Researcher: The target is a TUG ubiquitin-like domain-containing protein from Neoptera: MAGSKTIIVLAPNFKRQSVKVSPNTTILQILEEVCKKQDLNPEEYDIKHHNHVLDPSTIVRFSGLPNNAQLEMITSKKIRQESAITLGLQLESGSRPMGDFLPSGW

The starting binder is a nanobody: QVQLVETGGGLVQPGGSLRLSCTASGFTLEFYRTTWYRQAPGKQRELVAVIRGLSGGTNYTDSVRGRFTISRDNTKNMVYLQMNSLKPEDTAVYYCNVRIVNSWGQGTQVTVSS

This is the structural model for those sequences.
């Protein structure tokens, strides 16, 4: 009711998909709904708005997105690494990003 | 809002079993590769097991292959790590992760000692 919105997503096949959302819907859930309808893998995509890639954990209530906001799916900029995985201690010695360095087959 | 929570650790004797759980909120685990890691005191965090999104293909590090099984229950939005034939060298804090969750949770402690 109050706070309900419609979000428009441009899918990679150039089709626009309407998604009804609630205030607590995450950007990731919007991506998931479009991917279900288009038979796409949400792991391969990010969502952008006005040339800004949105944080997938953002909820609609705090997103600043207007009703009928136009979002676009883009290919995720994941870097595939065939070399060894590097892991770091995140509590005492600092940290290294992990998500970009998975070995082939993982 | 988007998070993963690890549970199920504990103290167990060598040869025992534990089942770890990874519970997701704010997204659907089925779509994504979920990875279990572990970190023993004084050691670097290491890969343990992976379950791929959608197809559910799995892989394991050599030291746990045949003893640990990763699985997913899509109706509960959970991933499990069944750990059998536990050894003292399996003692560690265990973490689950998915690409979109870039911070580490608290993990769940597994202690294997006689």
């Amino acid at each position: 009711m109050a706070g309900s919105k419609t979000i428009i997503v441009l899918a990679p096949n150039f089709k626009r998909q309407s998604v009804k959302v609630s205030p607590n819907t995450t950007i990731l859930q919007i991506l998931e709904e479009v991917c279900k309808k288009q038979d796409l893998n949400p792991e391969e995509y990010d969502i952008k708005h006005h040339n800004h890639v949105l944080d997938p954990s953002t909820i609609v209530r705090f997103s600043g997105l207007p009703n009928n906001a136009q979002l676009e799916m883009i290919t995720s900029k994941k870097i595939r690494q065939e070399s060894a995985i590097t892991l770091g201690l995140q509590l005492e010695s600092g940290s290294r990003p992990m998500g970009d360095f998975l070995p082939s087959g993982w | 809002q988007v998070q993963l929570v690890e549970t199920g650790g504990g103290l167990v004797q060598p040869g025992g079993s534990l089942r770890l759980s990874c519970t997701a909120s704010g997204f659907t685990l089925e779509f994504y590769r979920t990875t279990w890691y572990r970190q023993a005191p004084g050691k670097q965090r290491e890969l343990v097991a992976v379950i791929r999104g959608l197809s559910g293909g799995t892989n394991y590090t050599d030291s746990v292959r045949g003893r640990f099984t990763i699985s997913r229950d899509n109706t509960k939005n959970m991933v499990y790590l069944q750990m059998n034939s536990l050894k003292p060298e399996d003692t560690a804090v265990y973490y689950c992760n998915v690409r979109i969750v870039n911070s580490w949770g608290q993990g769940t402690q597994v202690t294997v000692s006689s």

Where do they meet?

Modeller: The site spans the target's helical residues Leu28, Glu32, Pro42 and Glu43, and loops bearing Pro56, Ser57, Lys78, Ile79 and Asp100 to Trp106. Numbering runs sequentially along each chain, not by an antibody scheme. All structures and outcomes here are computed, not measured. Each candidate is built on and compared with the template, the best design so far.

Researcher: Is the binder predicted to do better with asparagine in place of its Tyr32?

Modeller: No, predicted far worse. In CDR1, Tyr32 lies against the target's Leu28, Glu32, Pro42 and Glu43 and hydrogen-bonds to Glu32. The candidate has no reliable placement, plausibly because asparagine is too short to span that patch.

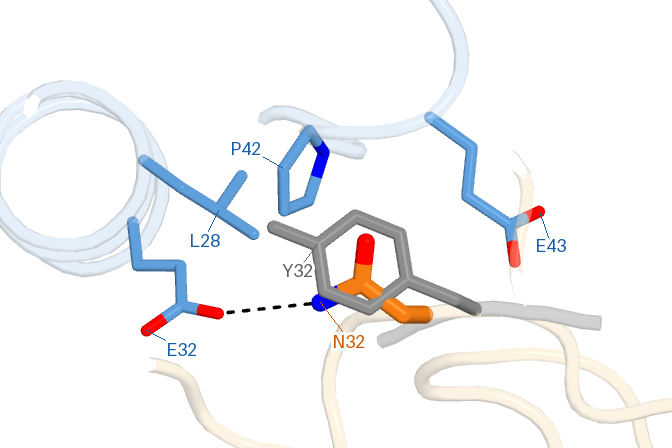
Asparagine in place of Tyr32 near the target's Leu28, Glu32, Pro42 and Glu43, with the old side chain gray, the new orange and the target blue. The close-ups each come from a single predicted structure, whose polar contacts are dashed; the text goes by what most predictions agree on, which may be fewer bonds.

Researcher: Evaluate asparagine in place of Ile100, in CDR3: better, worse or equivalent?

Modeller: A better binder, by prediction. Isoleucine rests on the target's Leu28 and Pro56, whereas asparagine hydrogen-bonds to its Glu43 backbone, a natural partner for an amide. The binder shifts, and its Arg99 gains a backbone hydrogen bond to the target's Lys78. This becomes the template.

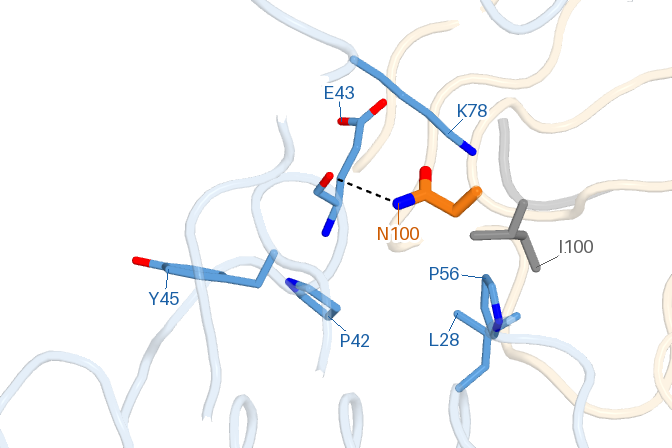
Asparagine in place of Ile100, with the target's Leu28, Glu43, Pro56 and Lys78.

Researcher: Does phenylalanine in place of Arg33, in CDR1, strengthen or weaken binding?

Modeller: It is predicted to weaken it greatly. Arg33 forms salt bridges with the target's Glu43 and Glu82 and hydrogen-bonds to its Trp106 backbone. A phenyl ring can do neither, which may be why no dependable complex emerges.

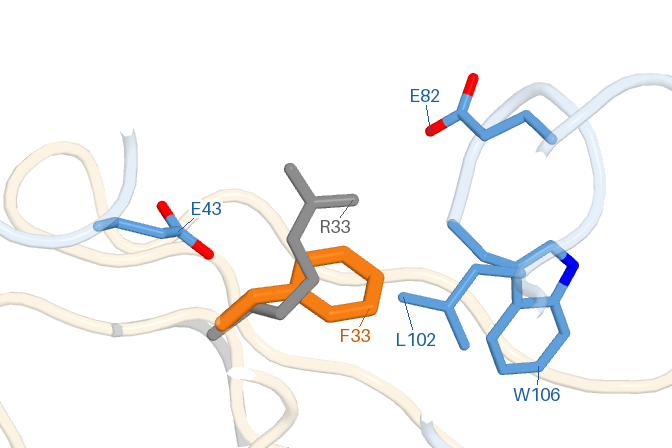
Phenylalanine in place of Arg33, overlaid on the template's pose near the target's Glu43, Glu82 and Trp106.

Researcher: Sort lysine in place of Tyr32: stronger binder, weaker binder or no change?

Modeller: Much weaker in the prediction, with no trustworthy pose. Lysine could in principle pair with the target's Glu32 or Glu43, but a flexible charged chain seems a poor substitute for a ring covering Leu28 and Pro42.

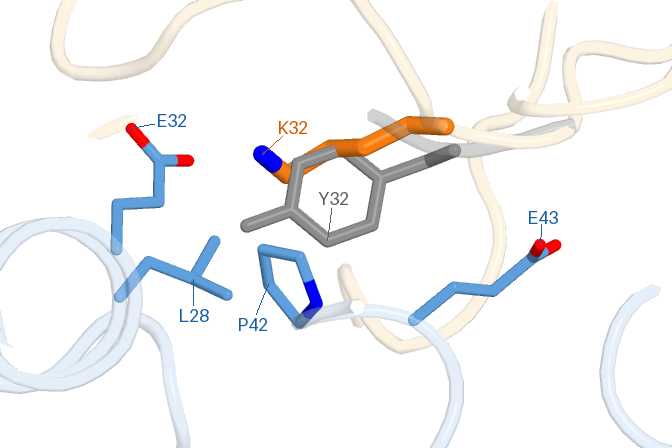
Lysine in place of Tyr32, overlaid on the template's pose near the target's Leu28, Glu32, Pro42 and Glu43.

Researcher: Is binding worse or better with arginine in place of Thr28?

Modeller: Far worse, as modelled. This CDR1 threonine hydrogen-bonds to the target's Glu32 through both backbone and hydroxyl. The candidate finds no convincing position, so arginine's complementary charge apparently cannot replace that short-range fit.

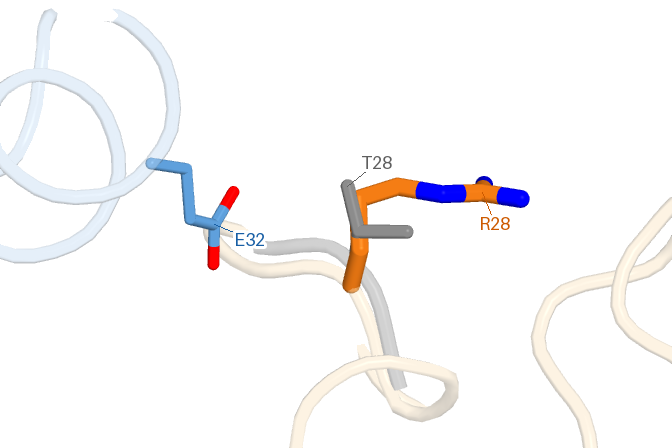
Arginine in place of Thr28, with the target's Glu32.

Researcher: What happens when the binder carries alanine in place of Arg99, in CDR3?

Modeller: Predicted binding improves. Arginine lies against the target's Lys78 and Asp100, with a backbone hydrogen bond to Lys78. Alanine keeps only the packing on Lys78, while the binder's Asn102 now meets the target's Pro56. Removing a positive charge beside a lysine might help in this arrangement, but the contacts leave the cause open. This is the new template.

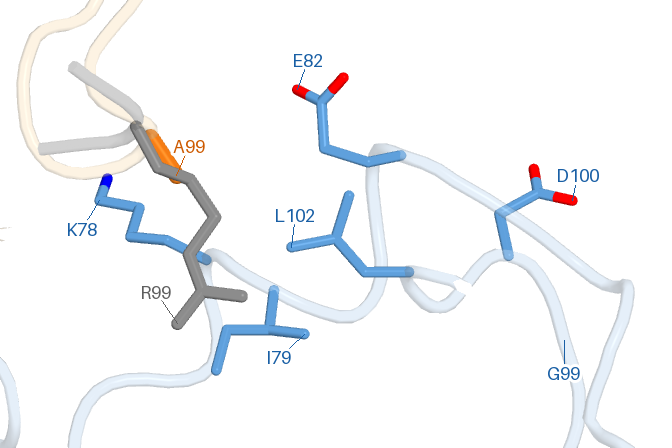
Alanine in place of Arg99, with the target's Lys78, Ile79 and Asp100.

Researcher: Is a candidate with leucine in place of Thr35, arginine in place of Ala99 and glutamine in place of Ser103 the better binder?

Modeller: Yes, predicted better. In CDR1, Leu35 makes a hydrophobic contact with the target's Leu102, where threonine had no steady partner. The restored Arg99 lies along the target's Lys78, Ile79 and Leu102 and hydrogen-bonds to its Asp100 backbone, so arginine here is not inherently a liability. Gln103, like serine, only grazes the target's Ser57.

Elsewhere, the binder's Arg33 gains packing on Glu43 and Ile79, and its Arg52 loses a bond to the Gly105 backbone. No single substitution can take the credit, and all three enter the template.

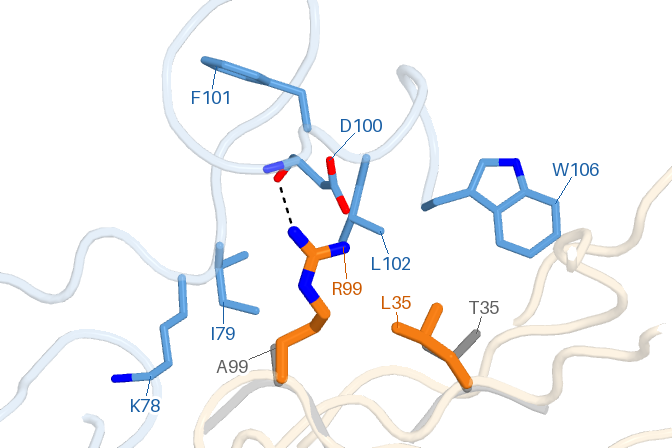
Arginine in place of Ala99 and leucine in place of Thr35, with the target's Lys78, Ile79, Asp100 and Leu102.

Researcher: How does methionine in place of Phe27, in CDR1, compare?

Modeller: Equivalent, by prediction. Both side chains rest on the target's Leu28, suggesting that this contact needs hydrophobic bulk more than a ring. The binder's Val2 gains a backbone bond to the target's Ser57, while Arg33 loses touch with Ile79. The template keeps phenylalanine.

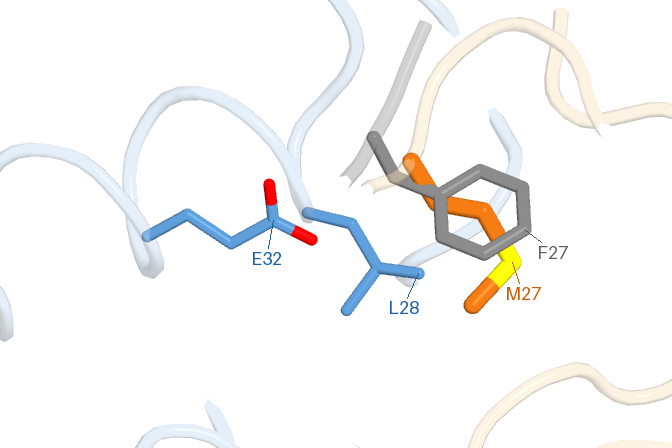
Methionine in place of Phe27, with the target's Leu28 and Glu32.

Researcher: Do valine in place of Arg52, aspartate in place of Asn100 and lysine in place of Asn102 together strengthen or weaken binding?

Modeller: They are predicted to weaken it sharply, leaving no credible pose. In CDR2, valine cannot make Arg52's hydrogen bond to the target's Trp106 backbone. Aspartate lacks Asn100's amide donor and would put negative charge beside the target's Glu43. The binder's Asn102 has no steady contact to lose. Their separate effects are unknown.

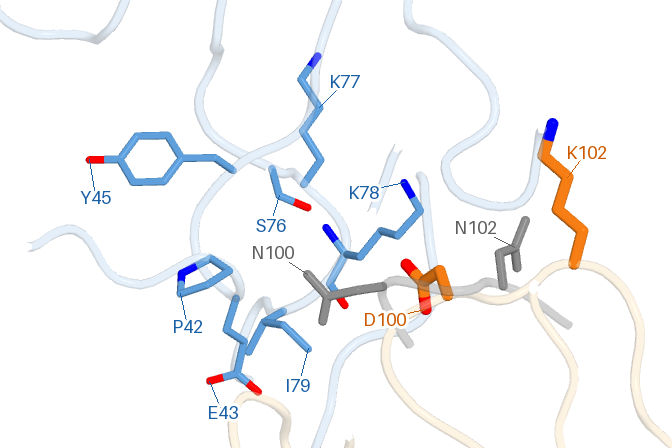
Aspartate in place of Asn100 and lysine in place of Asn102, overlaid on the template's pose near the target's Glu43, Tyr45 and Lys78.

Researcher: Where would you sort isoleucine in place of Asn100, the starting residue restored?

Modeller: Among the weaker binders, as computed. Isoleucine packs against the target's Lys78 and bonds to it through the backbone, but asparagine's packing and hydrogen bond at Glu43 disappear. That supports the value of the amide, and Asn100 stays.

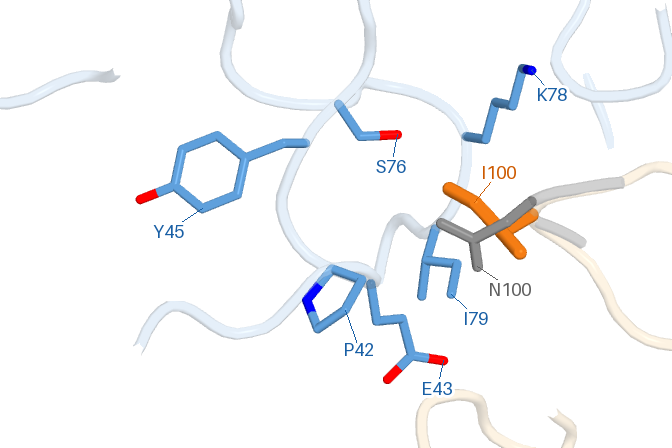
Isoleucine in place of Asn100, with the target's Glu43 and Lys78.

Researcher: Is binding worse or better with threonine in place of Val101, in CDR3?

Modeller: Neither; it is predicted to be about the same. Valine only brushes the target's Leu28, and the similarly shaped threonine settles against it, while the binder's Gln103 rests on the target's Ser57. These added contacts bring no clear gain, so valine stays.

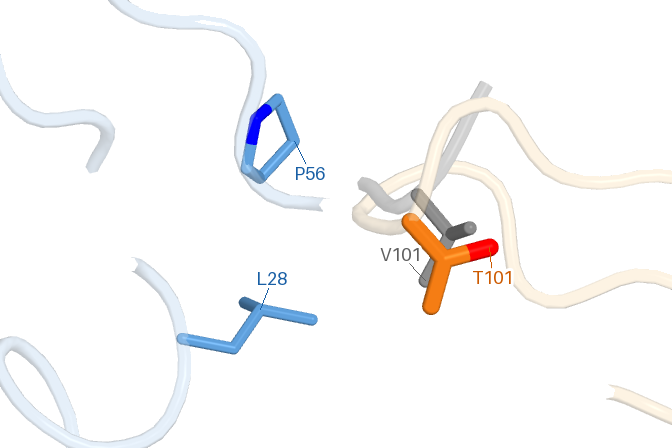
Threonine in place of Val101, with the target's Leu28 and Pro56.

Researcher: What happens with lysine in place of Tyr32 on the present template?

Modeller: Predicted binding deteriorates badly, again without a reliable pose. Tyrosine still covers the target's Leu28, Glu32, Pro42 and Glu43, and the changes elsewhere do not appear to have made it dispensable.

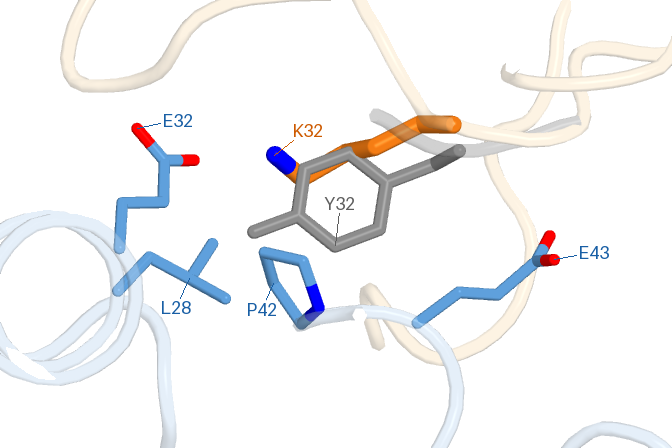
Lysine in place of Tyr32, overlaid on the current template's pose near the target's Leu28, Glu32, Pro42 and Glu43.

Researcher: Is the binder better with tyrosine in place of Arg33?

Modeller: No, predicted far worse. Tyrosine does sit against the target's Glu43 and Leu102, but the salt bridge to Glu43 and the bonds to the Glu43 and Trp106 backbones are gone. The binder's Arg99 also loses its bond to the target's Asp100. As with phenylalanine, a ring seems unable to replace arginine's charge and hydrogen bonding.

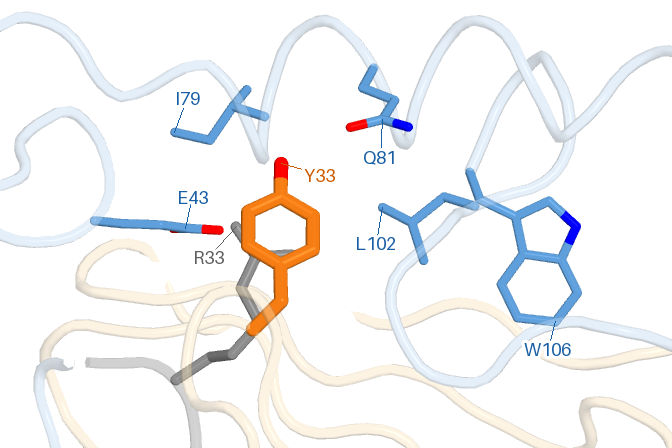
Tyrosine in place of Arg33, with the target's Glu43, Ile79, Leu102 and Trp106.

Researcher: Evaluate isoleucine in place of Thr28, arginine in place of Phe31 and tryptophan in place of Leu35, all in CDR1.

Modeller: A far worse binder in the prediction, with no settled placement. Isoleucine lacks the hydroxyl that bonds to the target's Glu32, arginine removes the ring lying on Glu32 and Pro42, and tryptophan may crowd Leu102. Any of these could be responsible.

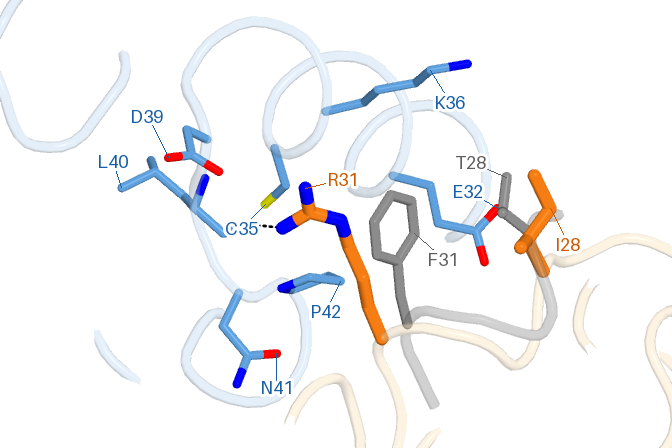
Arginine in place of Phe31 and isoleucine in place of Thr28, with the target's Glu32, Asn41 and Pro42.

Researcher: Does serine in place of Val101 strengthen or weaken binding?

Modeller: It is predicted to weaken it greatly. Serine has no steady target contact, and the interface rearranges: the binder's Arg33 and Arg99 both leave the target's Ile79, and Arg52 trades the Trp106 backbone for Gly105. Losing valine's faint touch on Leu28 hardly explains this. Since threonine is tolerated, a branched side chain may help hold CDR3 in shape.

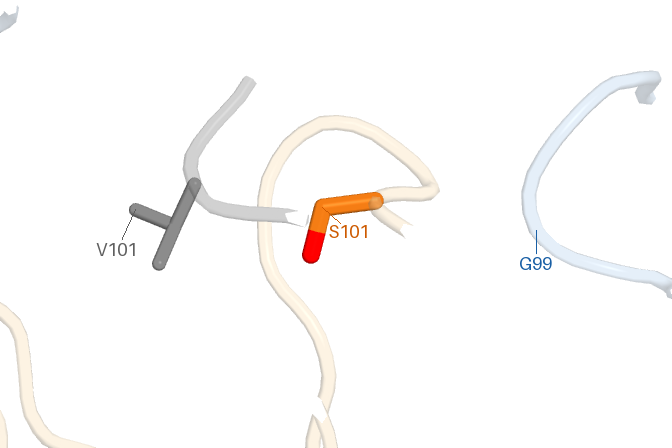
Serine in place of Val101, with the template overlaid on the new pose and the target's Gly99 shown.

Researcher: Sort lysine in place of Arg52: stronger, weaker or no change?

Modeller: No real change is predicted. Arginine hydrogen-bonds to the target's Trp106 backbone, while lysine bonds to that of Gly105 and lies against Trp106, as the binder's Asn59 now does. Either long, positive donor seems to serve, and the template keeps arginine.

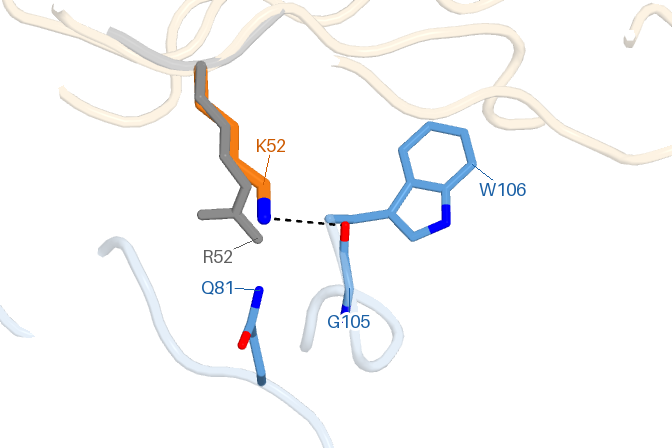
Lysine in place of Arg52, with the target's Gln81, Gly105 and Trp106.

Researcher: Is binding worse or better with tyrosine in place of Asn59, tryptophan in place of Arg99 and glutamate in place of Val101?

Modeller: Far worse by prediction, and the pose is uncertain. In the template, Asn59 in CDR2 bonds to the target's Gly105 backbone and Arg99 to its Asp100 backbone. Bulky rings may fit neither spot, and glutamate would bring charge near the target's hydrophobic Leu28. The causes cannot be separated.

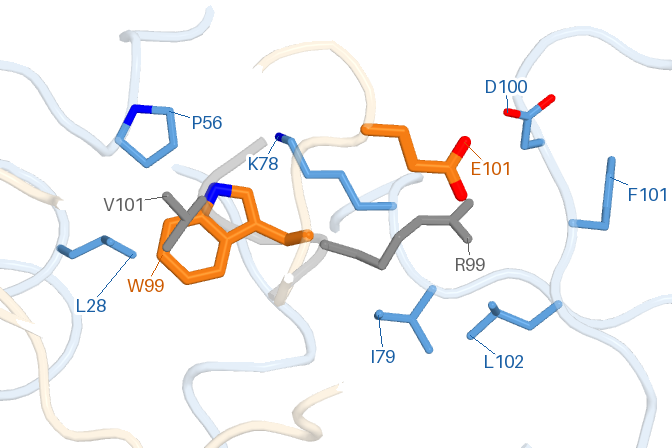
Tryptophan in place of Arg99 and glutamate in place of Val101, overlaid on the template's pose near the target's Leu28, Lys78, Ile79 and Asp100.

Researcher: What happens with aspartate in place of Phe31, tyrosine in place of Arg99 and alanine in place of Val101?

Modeller: Predicted binding deteriorates severely, with no believable complex. Aspartate would swap a ring for a negative charge beside the target's Glu32, tyrosine may not follow arginine's path along Lys78 and Ile79, and alanine removes the branching at position 101. No one substitution can be singled out.

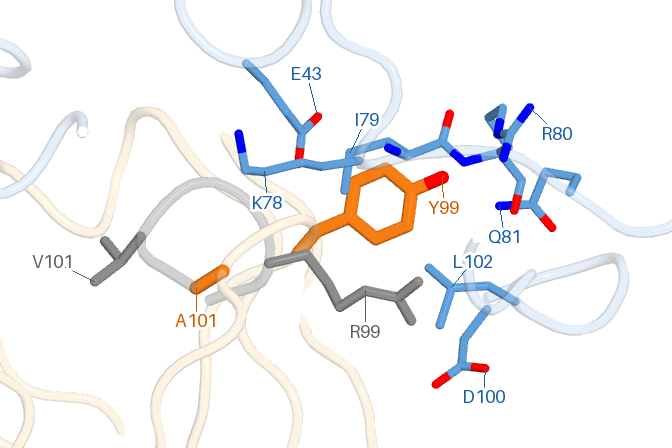
Tyrosine in place of Arg99 and alanine in place of Val101, overlaid on the template's pose near the target's Lys78, Ile79 and Asp100.

Researcher: Which design is best overall?

Modeller: The one with leucine in place of Thr35, asparagine in place of Ile100 and glutamine in place of Ser103: QVQLVETGGGLVQPGGSLRLSCTASGFTLEFYRTLWYRQAPGKQRELVAVIRGLSGGTNYTDSVRGRFTISRDNTKNMVYLQMNSLKPEDTAVYYCNVRNVNQWGQGTQVTVSS

It is predicted to bind far better than the starting nanobody, with a confidently modelled interface.

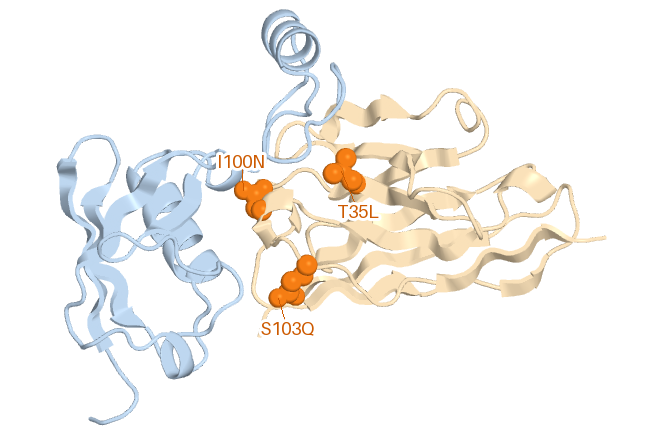
The final complex, with the target pale blue, the binder pale orange and side chains that differ from the start as orange spheres.

Researcher: What does this target want from a binder?

Modeller: The predictions favor a CDR1 fitted closely to the target's two glutamates: Thr28 bonding to Glu32, Tyr32 spanning Leu28 to Glu43, and Arg33 pairing with Glu43. In CDR3, they favor Asn100 bonding to the Glu43 backbone and a branched valine or threonine at 101. Phenylalanine or methionine suits binder position 27, and arginine or lysine suits 52.

Leu35 and Arg99 meet the target's Leu102 in the best design, but their benefit is seen only as a set with Gln103, and Phe31 is never changed alone. The predictions argue against aromatic rings at binder position 33, serine at 101, and replacing Thr28 or Tyr32 with a positive residue simply because a glutamate is nearby.